Biochemist: The target is a DUF2508 family protein from Roseburia: MFRFFQPEKTNDAHYTVLMNDLHQTAQDLQDAYRNLENVIDPDMIDCCIYELYSVQMRYKFLLASIKKIEDSYTKNPLEVSKS

The starting binder is an antibody Fv: VH: EVQLVQSGAEVKKPGESLKISCKGSGYTFTLDSIGWVRQMPGKGLEWMGDIEPLISLTTYSEKFKVQVTISADKSISTAYLQWSSLKASDTAMYYCARLEDDYGGYPHEVFDYWGQGTLVTVSS VL: DIVMTQTPLSLSVTPGQPASISCRSSQSLLHSDGNTYLHWYLQKPGQSPQLLIYKVSNRFSGVPDRFSGSGSGTDFTLKISRVEAEDVGVYYCSQTAGDPLTFGQGTKVEIK

Modelled complex:
Amino acid sequence: MFRFFQPEKTNDAHYTVLMNDLHQTAQDLQDAYRNLENVIDPDMIDCCIYELYSVQMRYKFLLASIKKIEDSYTKNPLEVSKS
Amino acid sequence: EVQLVQSGAEVKKPGESLKISCKGSGYTFTLDSIGWVRQMPGKGLEWMGDIEPLISLTTYSEKFKVQVTISADKSISTAYLQWSSLKASDTAMYYCARLEDDYGGYPHEVFDYWGQGTLVTVSS
Amino acid sequence: DIVMTQTPLSLSVTPGQPASISCRSSQSLLHSDGNTYLHWYLQKPGQSPQLLIYKVSNRFSGVPDRFSGSGSGTDFTLKISRVEAEDVGVYYCSQTAGDPLTFGQGTKVEIK
């Protein structure tokens, strides 16, 4: 039985963007840890801590967003692939 | 389905090295952490540490920090627990488990799926 | 470290009767995000642990509705409305509100 859905390219494109952003943010997170490890100036320590928090929050947001999309694929396969 | 499959039971002598494995399947391995839990014979559960494979970020319990190394190889969806020099007191069951944050949000996770365990016996 | 204390440590139950397990934490498990990070696991004889309840009262997938969790702050309870033979094993509470992650000492449930 054939069916027609909304094109999955919109969801796949969104998923792909989020995955790319996650990988970039993962690199930024490693960089933020490294910057905090290497900082000497007391005023810059606070700056590095706030940057680390910001990147951590973005990482977790992207991770949660991606998992929500992955859950929709597994919970509703007929919605995605069939009508 | 999510599965975590651990390497087989080990019988070792004190002073020997050991690396045990935990292979994840049925999910995107890099999106979740893998934790290691020790259970000494007749005792309860102890968290040893965990790893986020995407960024190779390890977190250790202070009790285990100098005793073991946690690592992962994302290309084969596998996490590892490693000793450089085993002691008789390392005799225990070792579980890996997936830390999934969908259930509680950032930054708190729960062990939703567990491996079958690897029994490590260290005796002279 | 957040110490998790379970009572009782051992429990013998007639099949079909209710059972109740208490877990107390040494500090509040309520996070600033409004969630309470208290979880329950069951380890059946000869098996690995399995998740039963997460964040106080949420049943994990496939867990029968005879299992329920309640509590807040530092005091939590797992209830089994009608104990069945397959419910025997050791029950652990656990917290992920603070570092390190910690478990209660376990409650062994047996059929008498």

How does it sit on the target?

Structural biologist: Every structure and binding outcome here is computed, not measured in an assay. H: and L: mark the binder's heavy and light chains, each numbered sequentially; unprefixed residues belong to the target.

The heavy-chain loops meet a helical surface. In CDR-H1, H:Thr28 hydrogen-bonds to Glu70, while H:Leu31 rests against Leu63 and forms a backbone hydrogen bond with Lys67. That lysine also makes salt bridges with H:Asp32 and, in CDR-H3, H:Asp101. From CDR-H2, H:Leu54 and H:Ile55 cover a largely hydrophobic patch of Leu22, Ala26, Leu29 and Tyr59. Each mutant is compared with the parent, meaning the best design so far.

Biochemist: Is H:Tyr106Trp likely to harm binding?

Structural biologist: No, it is likely neutral. This CDR-H3 tyrosine only grazes Lys60, whereas the larger tryptophan reaches Leu29, Gln56 and Tyr59. However, H:Leu31 loses its hydrogen bond to Lys67, perhaps offsetting the added contact. The parent stays.

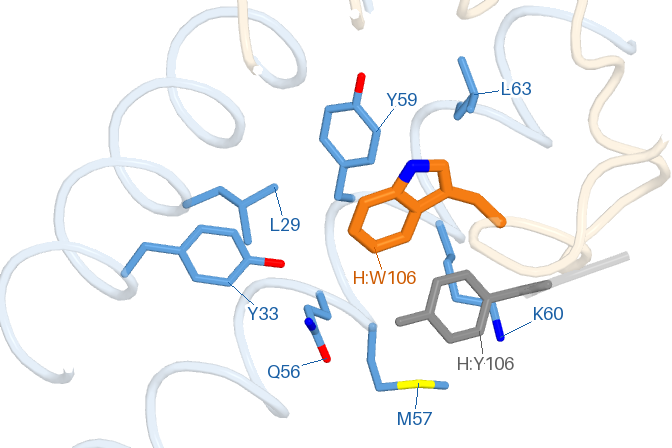
H:Tyr106Trp is shown with the old side chain gray, the new one orange, and target residues including Leu29, Gln56, Tyr59 and Lys60 blue. Each close-up shows one of several predicted models, with close polar atoms joined by dashes; the discussion ignores those that don't recur across predictions.

Biochemist: Would you expect H:Leu54Asn to loosen the binder's hold?

Structural biologist: Yes, the predicted hold loosens, so leucine stays. It nestles among Leu22, Ala26 and Tyr59, where a polar amide would probably be a poor match. The mutant cannot be placed reliably, so its contacts are unknown.

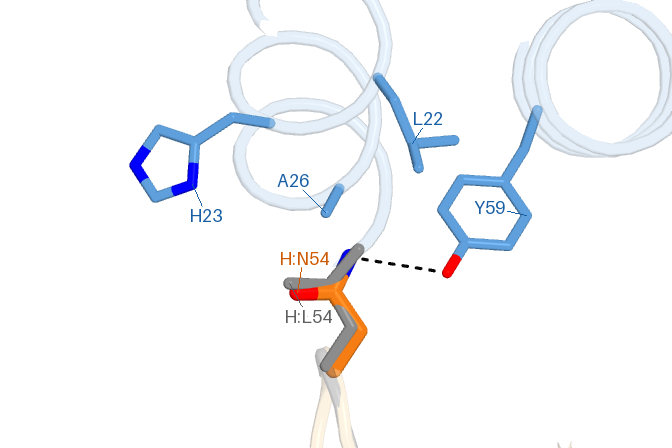
H:Leu54Asn is shown with Leu22, His23, Ala26 and Tyr59.

Biochemist: Suppose I claim H:Glu109Arg binds better than the parent. Do you agree?

Structural biologist: I disagree; it is predicted to be about equal and is not kept. Neither side chain at this CDR-H3 position steadily touches the target, which may be why reversing the charge matters little.

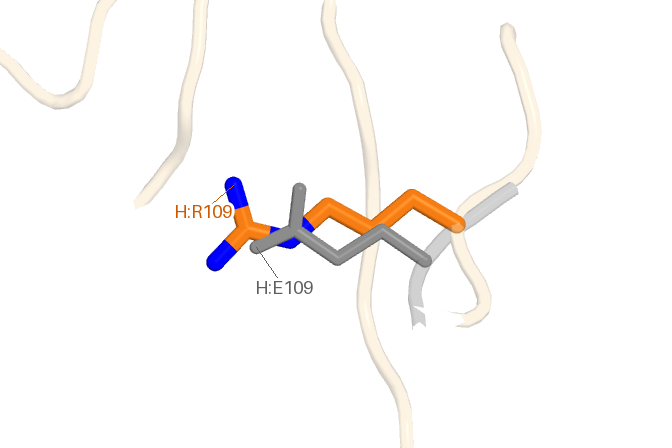
H:Glu109Arg is shown with no target residue close enough to draw.

Biochemist: Does H:Thr30Glu strengthen binding?

Structural biologist: Yes, predicted binding is stronger. The CDR-H1 threonine has no consistent partner on the target, while glutamate hydrogen-bonds to His23. Its extra length plausibly brings an acceptor within reach of the histidine. This mutant becomes the parent.

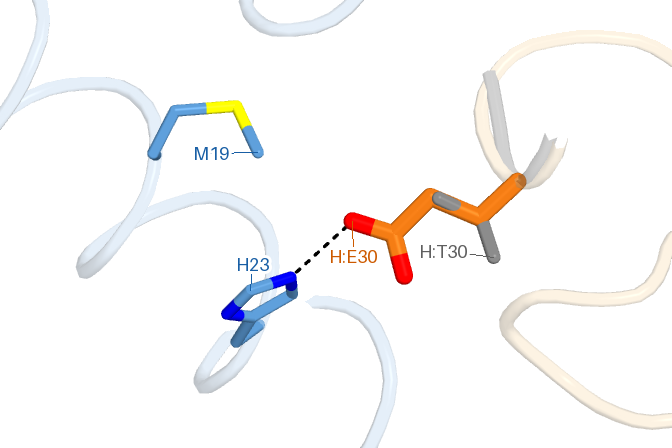
H:Thr30Glu is shown with Met19 and His23.

Biochemist: Is H:Glu52Asp/H:Glu100Leu/L:Leu101Ala likely to be harmful?

Structural biologist: No, it is likely beneficial, and all three replacements carry forward. In CDR-H2, the shorter H:Asp52 preserves the hydrogen bond and packing with Tyr59. In CDR-H3, H:Glu100 bridges to Lys67 in the parent, while leucine makes no lasting contact. Instead, H:Asp101 settles against Lys67 and regains its starting salt bridge, and H:Tyr103 gains a hydrogen bond to Asp71. Position L:101, in CDR-L3, stays out of steady contact. The heavy loop may be better seated, but no single replacement can take the credit.

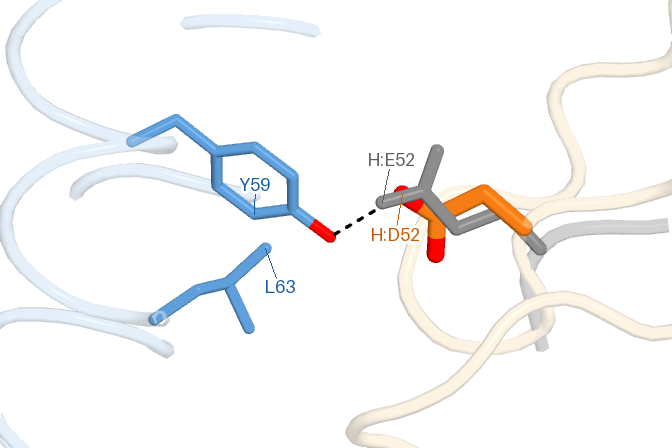
H:Glu52Asp is shown with Tyr59 and Leu63.

Biochemist: Would you expect H:Tyr106Trp to loosen this new parent's hold?

Structural biologist: No, the modelled hold is essentially unchanged. Here neither ring consistently reaches the target, so the extra aromatic surface seems to go unused. Tyrosine stays.

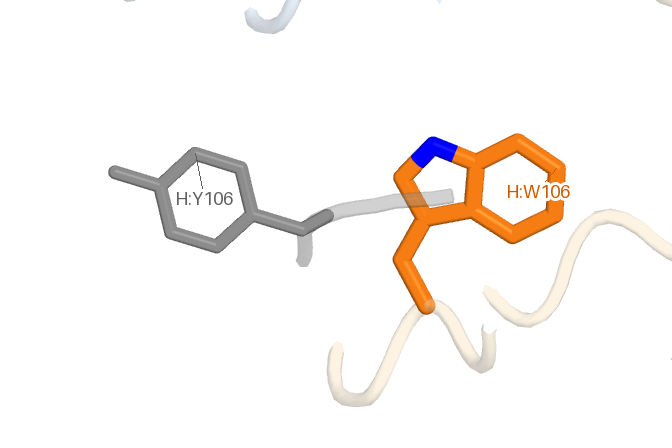
H:Tyr106Trp is shown with the old binder laid onto the new pose and no target residue close enough to draw.

Biochemist: I propose that H:Leu31Val/H:Asp101Gly/H:Tyr103Leu binds better than the parent. Agree or disagree?

Structural biologist: Disagree; it is predicted to bind far worse and is dropped. Valine keeps Leu63 and picks up Met19, but the backbone bond to Lys67 disappears. Glycine gives up the salt bridge to that lysine, and leucine loses the tyrosine's contacts with Lys67 and Asp71. The binder shifts, with H:Thr28 now bonding to Tyr15 and H:Glu30 touching Met19. Losing so much around Lys67 probably outweighs those gains.

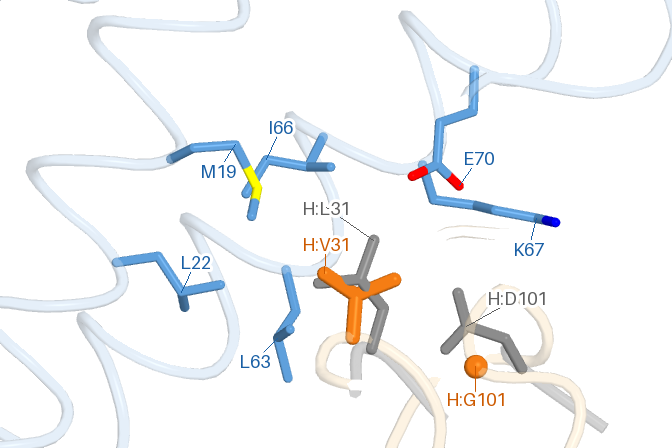
H:Leu31Val/H:Asp101Gly is shown with Met19, Leu63, Ile66 and Lys67.

Biochemist: Does H:Leu31Lys/H:Tyr103Trp/H:Tyr106Trp strengthen binding?

Structural biologist: No, computed binding gets much weaker, and the parent stands. There is no trustworthy pose to inspect. Since H:Tyr106Trp alone appears neutral, suspicion falls on the others: lysine would put a charge beside hydrophobic Leu63, and tryptophan may not fit where tyrosine meets Lys67 and Asp71.

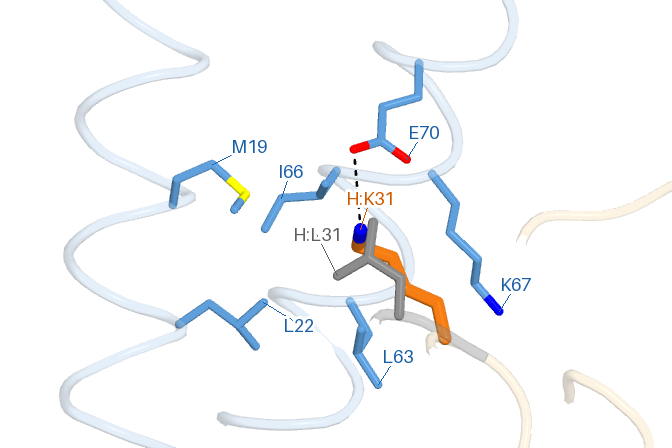
H:Leu31Lys is shown with Met19, Leu22, Leu63, Ile66 and Lys67.

Biochemist: Is H:Glu30Lys/H:Asp32Asn/H:Ile55Leu likely to harm binding?

Structural biologist: Yes, it is likely harmful and is not retained. Lysine still hydrogen-bonds to His23, but asparagine reduces the Lys67 salt bridge to a hydrogen bond. Leucine keeps Ala26, Leu29 and Tyr59, yet loses isoleucine's packing and backbone bond with Gln30. The pose also moves, and either the altered charges or the altered branching could contribute.

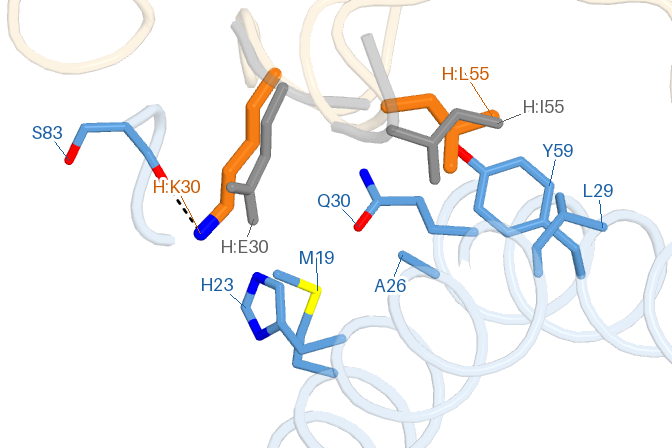
H:Glu30Lys/H:Ile55Leu is shown with His23, Ala26, Leu29, Gln30 and Tyr59.

Biochemist: Would you expect H:Tyr103Phe to loosen the hold?

Structural biologist: No, the expected hold is about the same. Removing the hydroxyl removes the hydrogen bond to Asp71, but the ring still lies against that residue, and touches Lys68 in place of Lys67. This suggests the hydroxyl is dispensable. The parent keeps tyrosine.

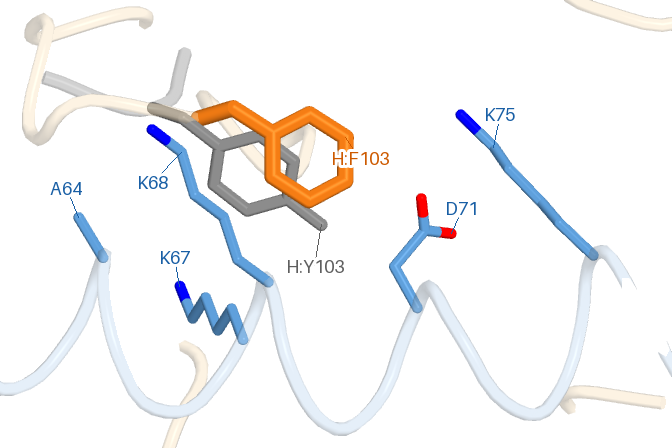
H:Tyr103Phe is shown with Lys67, Lys68 and Asp71.

Biochemist: Say I claim H:Thr28Tyr makes a better binder. Do you agree?

Structural biologist: I disagree; predicted binding is far worse, so threonine stays. Its hydrogen bond to Glu70 gives way to simple contact from the tyrosine, and H:Leu31 newly touches Met19. A bulky ring is probably a poor substitute for a small, well-placed hydroxyl beside that carboxylate.

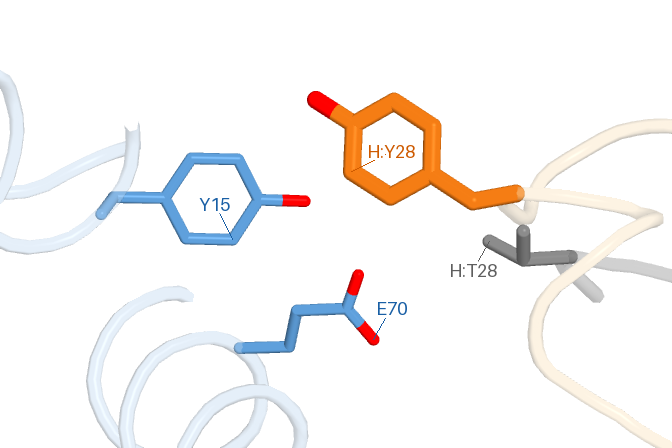
H:Thr28Tyr is shown with Tyr15 and Glu70.

Biochemist: Does H:Asp32Tyr strengthen binding?

Structural biologist: Yes, modelled binding strengthens, making this the new parent. The salt bridge to Lys67 goes, and tyrosine lies against the lysine instead. Lysine has a long hydrocarbon stem that a ring can cover, and with H:Asp101 nearby, that may be worth more than another negative charge.

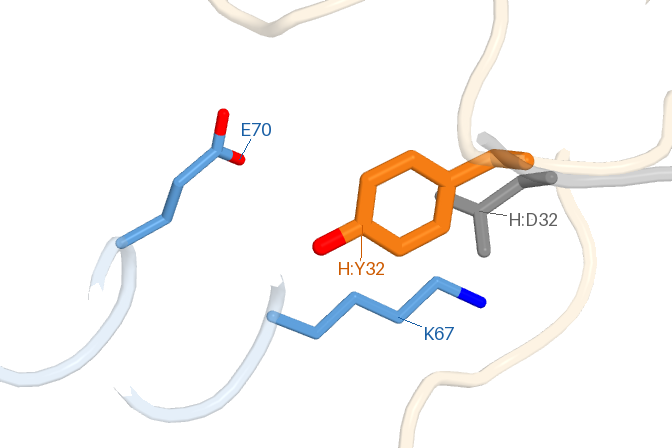
H:Asp32Tyr is shown with Lys67 and Glu70.

Biochemist: Is L:Ala101Leu likely to be harmful?

Structural biologist: No, it is likely neutral, and alanine stays. This restores the original CDR-L3 residue, and neither version holds a contact with the target. The earlier gain from three replacements therefore probably comes from the heavy-chain pair.

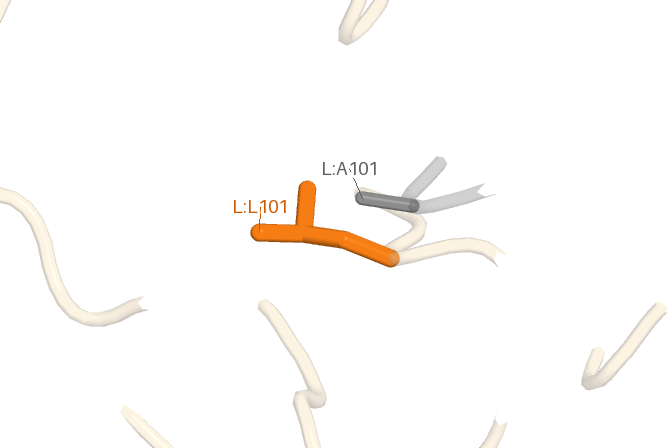
L:Ala101Leu is shown with no target residue near enough to include.

Biochemist: Would you expect H:Glu109Leu to loosen the hold?

Structural biologist: No, the predicted hold is much the same, and the parent remains. Like glutamate and arginine, leucine finds no regular partner on the target, so this position seems indifferent to the chemistries tried.

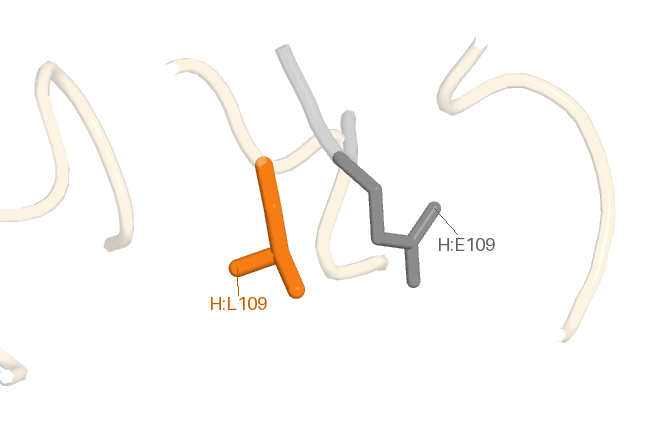
H:Glu109Leu is shown with no target residue within drawing range.

Biochemist: My claim is that H:Leu31Phe/H:Leu54Ile/L:Asp99Ile binds better than the parent. Agree or disagree?

Structural biologist: Disagree; it is computed to bind worse and is set aside. Phenylalanine keeps leucine's contacts with Leu63, Ile66 and Lys67, adding Met19 and Glu70. But H:Ile54 retains only Tyr59, losing Leu22, His23 and Ala26, and H:Glu30 lets go of His23. Position L:99, in CDR-L3, has no stable contact either way. The losses around His23 may explain the decline, though the replacements cannot be judged separately.

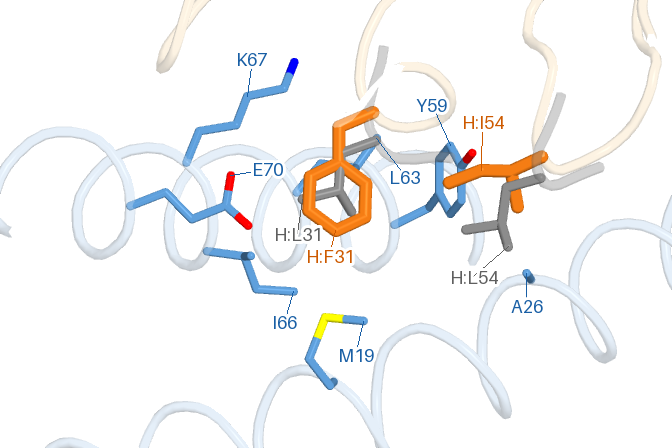
H:Leu31Phe/H:Leu54Ile is shown with Met19, Ala26, Tyr59, Leu63, Ile66 and Glu70.

Biochemist: Which design ranks best overall?

Structural biologist: The one carrying H:Thr30Glu/H:Asp32Tyr/H:Glu52Asp/H:Glu100Leu/L:Leu101Ala: VH: EVQLVQSGAEVKKPGESLKISCKGSGYTFELYSIGWVRQMPGKGLEWMGDIDPLISLTTYSEKFKVQVTISADKSISTAYLQWSSLKASDTAMYYCARLLDDYGGYPHEVFDYWGQGTLVTVSS VL: DIVMTQTPLSLSVTPGQPASISCRSSQSLLHSDGNTYLHWYLQKPGQSPQLLIYKVSNRFSGVPDRFSGSGSGTDFTLKISRVEAEDVGVYYCSQTAGDPATFGQGTKVEIK

It is predicted to bind far better than the starting design, with moderate confidence in the modelled interface.

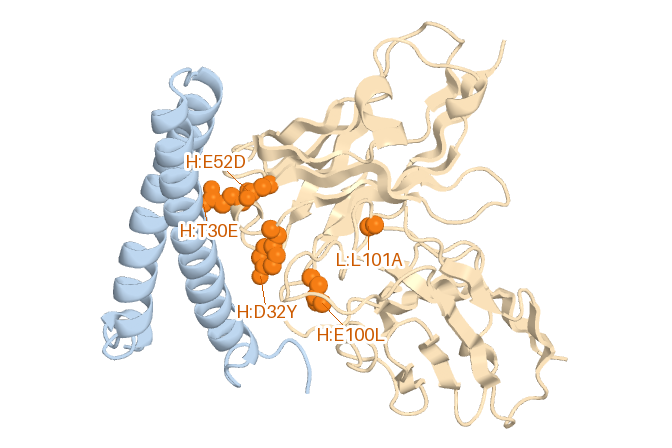
The whole final complex is shown with the target pale blue, the binder pale orange, and side chains that differ from the start as orange spheres.

Biochemist: So what does this target want from a binder?

Structural biologist: The predictions favor heavy-chain loops that combine hydrophobic contact with well-placed polar groups. H:Leu31 covers Leu63 and Ile66, H:Leu54 and H:Ile55 cover the patch around Ala26 and Tyr59, and H:Leu57 meets Tyr33. For hydrogen bonds, they favor a small hydroxyl at H:28 for Glu70 and glutamate at H:30 for His23, while either acid at H:52 reaches Tyr59. Around Lys67 and Asp71, they favor aromatic rings at H:32 and H:103, alongside H:Asp101.

They argue against a bulky ring at H:28, a polar amide at H:54, and combinations that strip contacts from Lys67, His23 or Gln30. The replacements tried at H:106, H:109 and L:101 leave predicted binding about the same, so the priority is preserving the hydrophobic contacts and their neighboring hydrogen bonds while keeping Lys67 well covered.